# A two-helix minibinder against a Clostridium phage head-tail adaptor

The surface in question on this phage head-tail adaptor from Clostridium joins a partly helical stretch near the N-terminus to several strands and their neighboring loops. It presents a mix of aromatic, aliphatic and positively charged side chains to a binder of 66 residues.

Target sequence: MPRVDNFKIQAHEFRAPIEIQRADIEDDEDNIPTYSNWQTLLKTKARVKTNKDDEEAMLQGEGDIIIKTFTIRARKDITIRKSDRIVYKNKIFDIKSVEDVQEKGIFIVIKGEYRGLDINEYSD

Starting binder sequence: QHQQKEKIYNKLIDIFDQYFDQLDQLDDQLEQNDDQQQQAELKIKKRYVERKIDRLMRELQRVAQQ

Here is the predicted structure of the unmutated complex.
Amino acid sequence: MPRVDNFKIQAHEFRAPIEIQRADIEDDEDNIPTYSNWQTLLKTKARVKTNKDDEEAMLQGEGDIIIKTFTIRARKDITIRKSDRIVYKNKIFDIKSVEDVQEKGIFIVIKGEYRGLDINEYSD
Amino acid sequence: QHQQKEKIYNKLIDIFDQYFDQLDQLDDQLEQNDDQQQQAELKIKKRYVERKIDRLMRELQRVAQQ
């Protein structure tokens, strides 16, 4: 019975605009992957929770690292990868995990990590 | 029967997606609109759509558990 707690998520909580981006990935001369041409994969509205209230954020002292949990509705035509990134309020979040809530195909929970890189401060 | 269950589930997902798109459009309209009377009307529509989504989420869960 308690495994349905994620279905207590209410529609009014999905208000934050985010953008999920995907890059072209090419290996360089040393077989090290490089990322270029970050393009919009999906623009959606998310529920955003700050990891300060998440027990996984108990590791204090990580400096300027901010961890946020993004919940979005699942898409049939799009699979989100850990190599994708999230732009939220012009901040770039690296994706650390992607989980299908209870494997129901309704919501995806993404853990993102911000390490100080903003979208407007990096240009190619 | 399991094929019928999957068809019902997929149809509910499509309806759920349509209402969520509508909710997203209402949120965008609320951000762009400064008229207090239109804001009140949009908020009423938004609450109605939110209630439909919440009911659909519960129905999706019920069908998935059968």

All structures and changes in binding described here come from computation, not measurement. Every edit is in the binder, and each variant is made from the best design so far.

## The surface around target R73 and F107

Following D17H+M57L, predicted affinity increases over the starting design, which has no reliable bound pose. On helix 1, binder H17 lies against target R73, makes a backbone hydrogen bond to it, and also bonds to the backbone of target G105. On helix 2, binder L57 meets target F107. Either the polar contacts or the hydrophobic fit could account for the gain, and both edits carry forward.

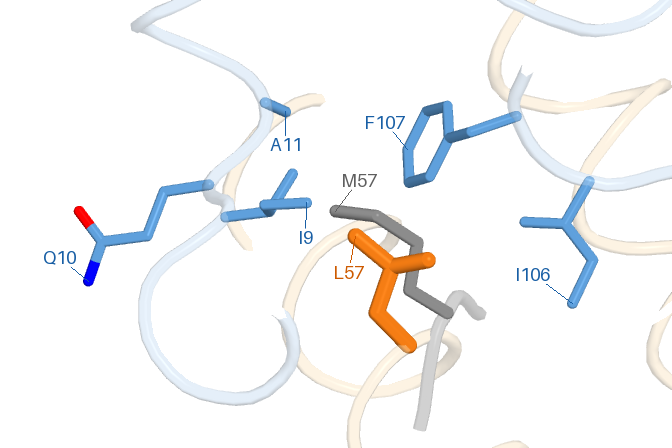
M57L beside target I106 and F107, with the old side chain in gray, the new one in orange and target residues in blue. Here and below, any dashes link polar atoms that lie close in one sampled model; the description keeps to bonds found in a majority of the models.

In terms of predicted binding, F20W+L23S+D54V makes the binder inferior to the best design so far. Beforehand, binder F20 rests on target F14 and R73, L23 grazes target A11, and D54 touches target Q10 and hydrogen-bonds to the A11 backbone. The variant cannot be placed reliably. Valine cannot make that side-chain hydrogen bond, which is one possible cause.

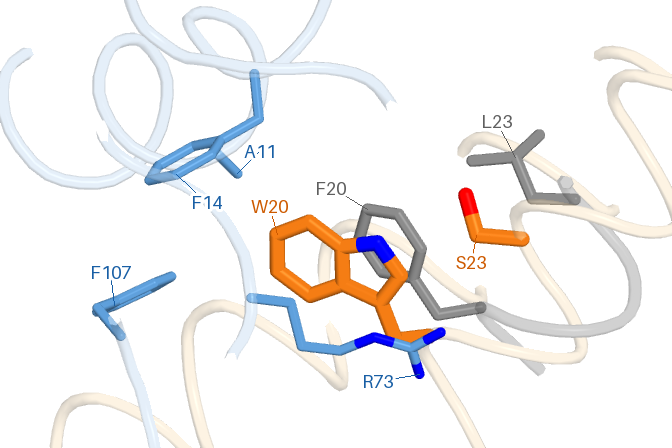
F20W and L23S with target A11, F14, R73 and F107.

The F16Y+H17D+L57V variant is modelled as about as good a binder as the best design so far. Binder Y16 keeps target I106 and adds a hydrogen bond to its backbone, but leaves R73 and F107. Binder D17 retains only the backbone bond to target R73, while V57 still reaches target F107. Elsewhere, binder I13 loses target I106, and binder Y9 and A64 gain contacts with target K104. Gains and losses seem to cancel, and the edits are not kept.

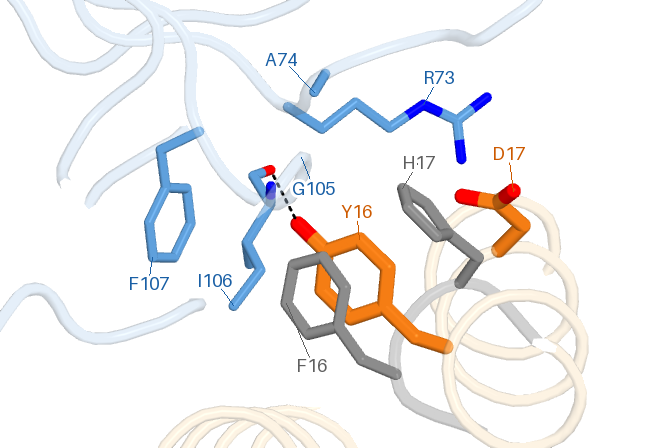
F16Y and H17D near target R73, G105, I106 and F107.

With F20D+L57W, computed affinity falls far below that of the best design so far. No dependable pose remains. Aspartate removes the ring that covered target F14 and R73, and tryptophan may be too bulky where leucine met target F107.

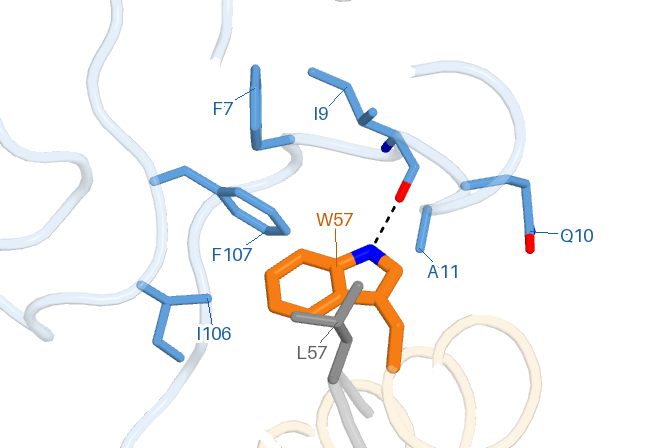
L57W among target F7, A11, I106 and F107.

F20W+A64V+Q65A is expected to make the binder superior to the best design so far. Binder W20 keeps target F14 and R73 and extends to F107, while binder V64 and A65 have no lasting target contact. The larger indole plausibly covers this aromatic and arginine patch more fully, though it is not tested alone. This also suggests that L23S or D54V drove the earlier loss in a variant containing F20W. F20W, A64V and Q65A all carry forward.

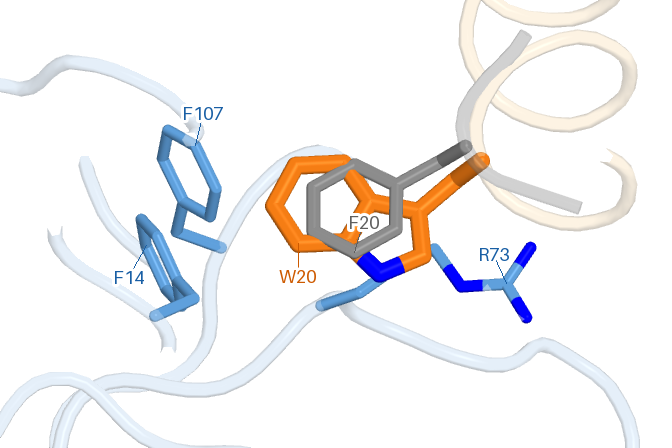
F20W with target F14, R73 and F107.

The F16M+L60I variant is predicted to be a far worse binder than the best design so far. Binder F16 spans target R73, I106 and F107, whereas M16 reaches only I106. Binder position 60 brushes target I106 either way. Binder H17 also loses its bond to target G105. New polar contacts, from binder Y9 to target K104 and binder D14 to target K76, apparently cannot make up for the ring.

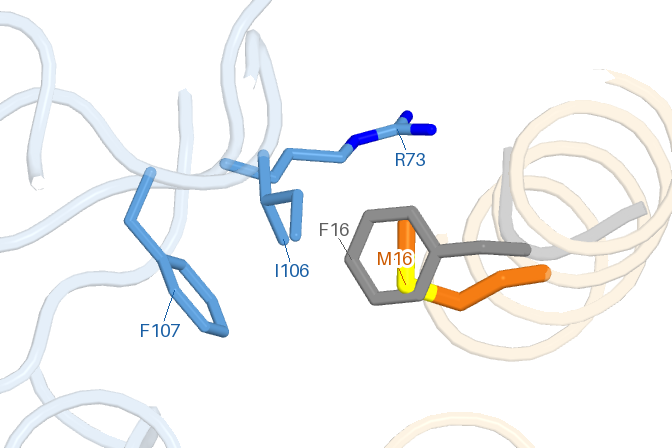
F16M beside target R73, I106 and F107.

## Across the site, from target I106 to A11

After I13Q+D21K+D54L, modelled affinity drops sharply relative to the best design so far, and the binding mode becomes uncertain. The replaced binder residues each had a role: I13 against target I106, D21 in a salt bridge with target R73, and D54 bonded to the target A11 backbone. Lysine near arginine is probably repulsive, but any of the three edits could contribute.

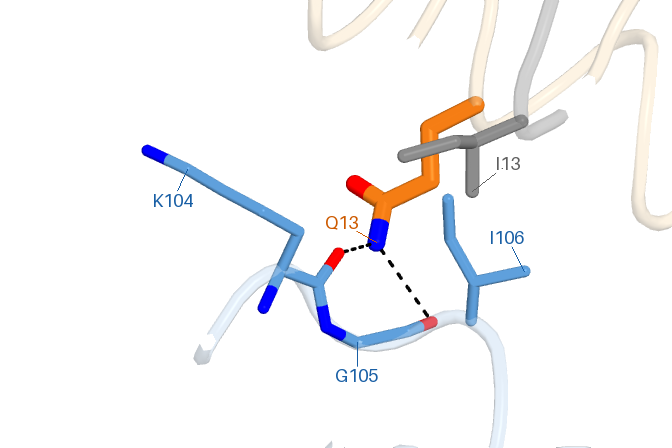
I13Q near target K104, G105 and I106.

In computed binding, H17Q+W20D+I53W leaves the binder far inferior to the best design so far. With no trustworthy pose, only the old contacts offer clues. The edits replace the histidine at target R73 and G105, remove the indole from the aromatic patch, and may crowd target A11, where binder I53 sat.

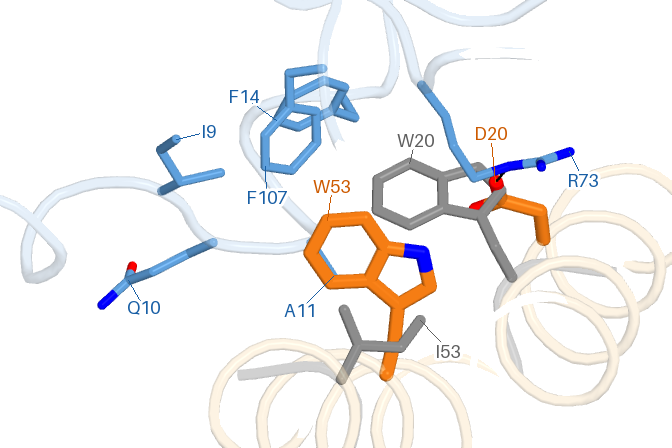
I53W and W20D with target A11, F14, R73 and F107.

The W20F+Q38R+R58Q variant is expected to bind much more weakly than the best design so far. Binder F20 holds target F14 and R73 but loses F107. Binder positions 38 and 58 make no persistent target contact before or after. The smaller ring is a likely contributor, although the contacts do not explain so large a drop.

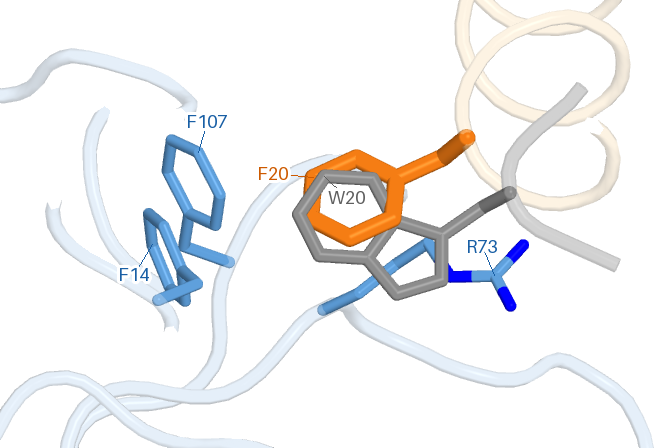
W20F alongside target F14, R73 and F107.

Following D54T alone, predicted affinity decreases from the best design so far. On helix 2, aspartate lies against target Q10 and hydrogen-bonds to the A11 backbone, while threonine only skims those residues and target F7. A carboxylate is a good acceptor for a backbone NH, and the shorter, branched threonine seems unable to stand in for it.

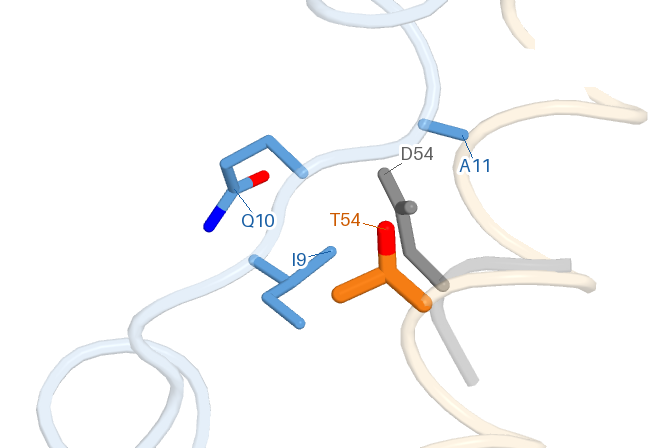
D54T next to target I9, Q10 and A11.

In modelled binding, W20G+E41D+Q61G makes the binder inferior to the best design so far. Binder G20 offers only a backbone hydrogen bond to target R73, G61 gives up a faint contact with target F7, and binder position 41 stays off the interface. The pose shifts: binder F16 leaves target F107, H17 moves from target R73 to A74, and binder Y9 and D14 bond to target K104 and K76, respectively. This rearrangement may explain why the loss is milder than in the variants with aspartate at position 20 or with W20F.

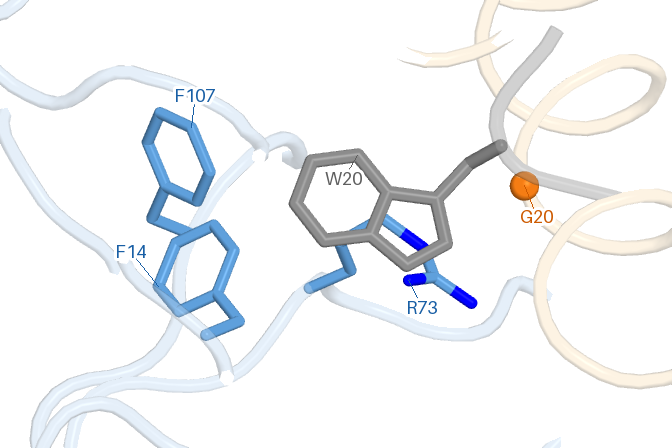
W20G with target F14, R73 and F107.

The D21L variant is computed to be a far worse binder than the best design so far. This single helix 1 edit removes a salt bridge to target R73, and a well-defined pose goes with it. The arginine appears to need a negative partner here as well as the rings around it.

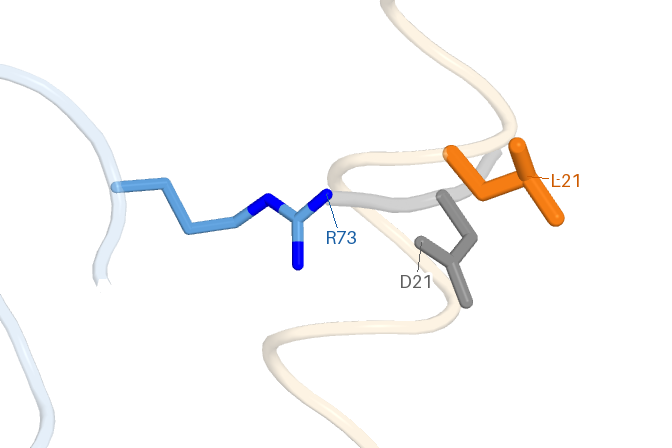
D21L beside target R73.

With I13N+E50W, expected affinity decreases steeply against the best design so far. Binder I13 had rested on target I106, and E50 on target A11 and H12, but the variant has no convincing placement. This is the second large loss involving a polar amide at position 13, which suggests a need for hydrophobic contact, though neither case isolates it.

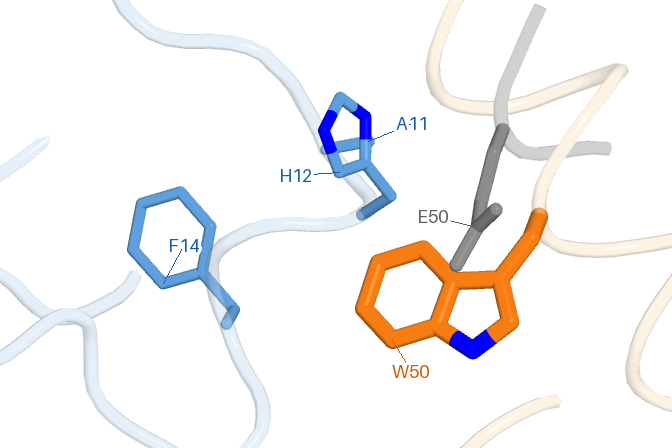
E50W near target A11, H12 and F14.

D54A+L57M+L60V is predicted to make the binder far inferior to the best design so far, and its pose is unresolved. Alanine cannot keep the side-chain bond to target A11, methionine replaces the leucine on target F107, and valine shortens a residue already at the limit of reaching target I106. Given the D54T result, losing the aspartate probably accounts for part of the drop.

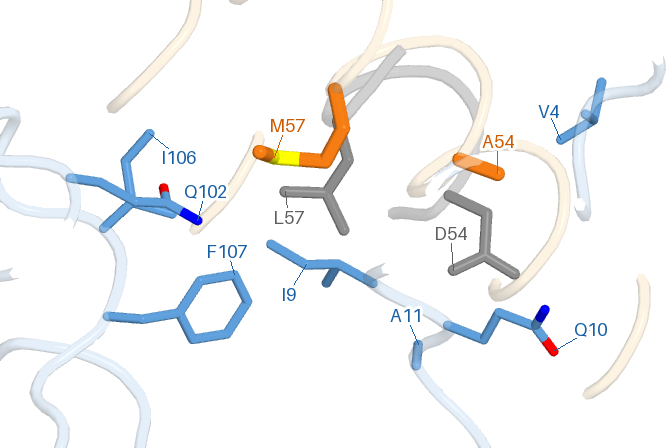
L57M and D54A among target Q10, A11, I106 and F107.

## The flanks at target K45 and F7

Following D27N, computed affinity rises above that of the best design so far. On helix 1, a salt bridge to target K45 gives way to a glancing contact, while binder L60 gains a contact with target F7. The neutral amide may let the binder settle differently, but the local contacts alone do not explain the gain. The edit carries forward.

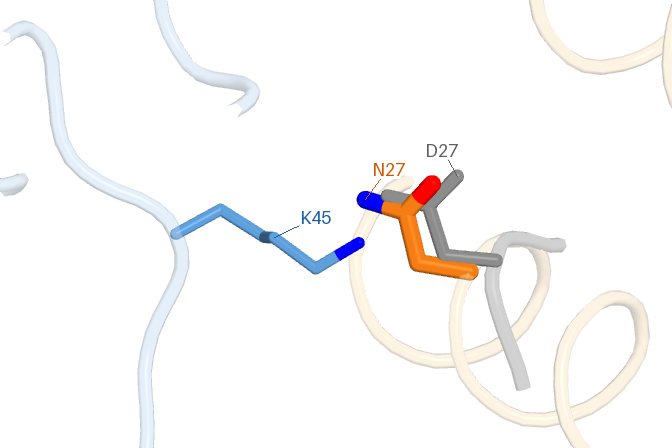
D27N with target K45.

In terms of expected binding, Y9F+Q18I+L60M makes the binder superior to the best design so far. Binder F9 keeps target K104 and adds F7, and binder M60 spans target F7 and I106, where leucine sat firmly only on F7. Binder position 18 remains without a stable target contact. Fuller hydrophobic coverage around target F7 is a plausible reason, and all three edits are kept.

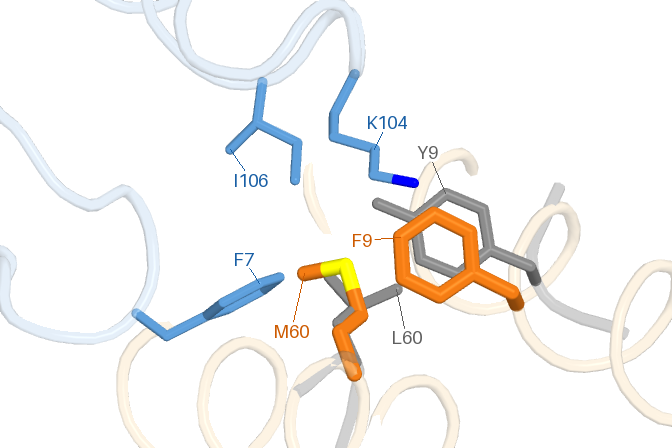
Y9F and L60M around target F7, K104 and I106.

The F16L+E50M+Q61I variant is modelled as a far worse binder than the best design so far. It yields no reliable pose. Previously, binder F16 covered target R73, I106 and F107, E50 met target A11 and H12, and Q61 lay on target F7. Losing the ring echoes the F16M variant, but the other edits may matter too.

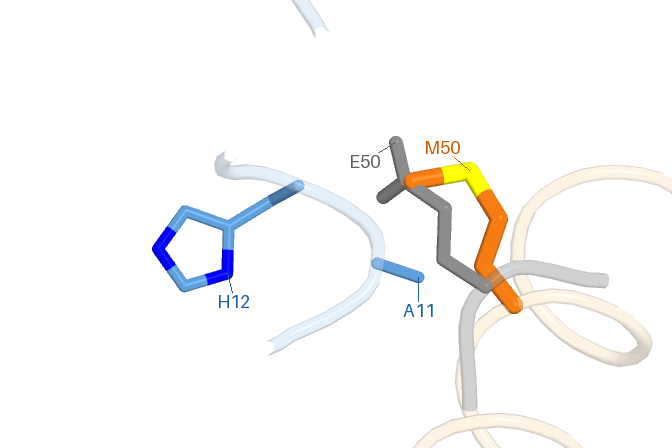
E50M beside target A11 and H12.

## The whole interface

The best design overall carries Y9F+D17H+Q18I+F20W+D27N+M57L+L60M+A64V+Q65A. It is predicted to bind far better than the start, with a confidently modelled interface.

Final binder sequence: QHQQKEKIFNKLIDIFHIYWDQLDQLNDQLEQNDDQQQQAELKIKKRYVERKIDRLLREMQRVVAQ

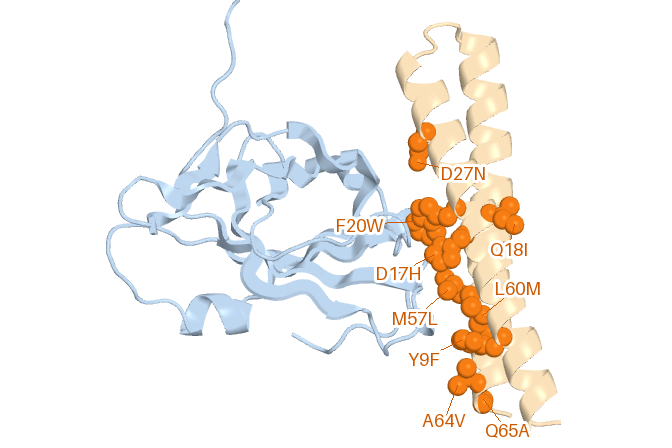
The final complex, with the target in pale blue, the binder in pale orange and side chains that differ from the start as orange spheres.

The predictions favor a binder that surrounds target R73 with rings and negative charge. On helix 1, that means an aromatic residue at 16, tryptophan at 20 and aspartate at 21, with binder D24 adding a second salt bridge. Histidine at 17 supplies hydrogen bonds, although aspartate is tolerated in one combination.

They also favor hydrophobic side chains over target F7, I106 and F107, provided by binder F9, I13, L57 and M60. Near target A11, binder D54 bonds to the target backbone, with binder E50 and I53 alongside.

Single edits argue most directly against replacing binder D21 with leucine or D54 with threonine. Combined edits suggest avoiding polar residues at 13, nonaromatic residues at 16 or 20, and tryptophan at 50, 53 or 57. Not every salt bridge is worth keeping: at binder position 27, the predictions prefer neutral asparagine to the aspartate that pairs with target K45.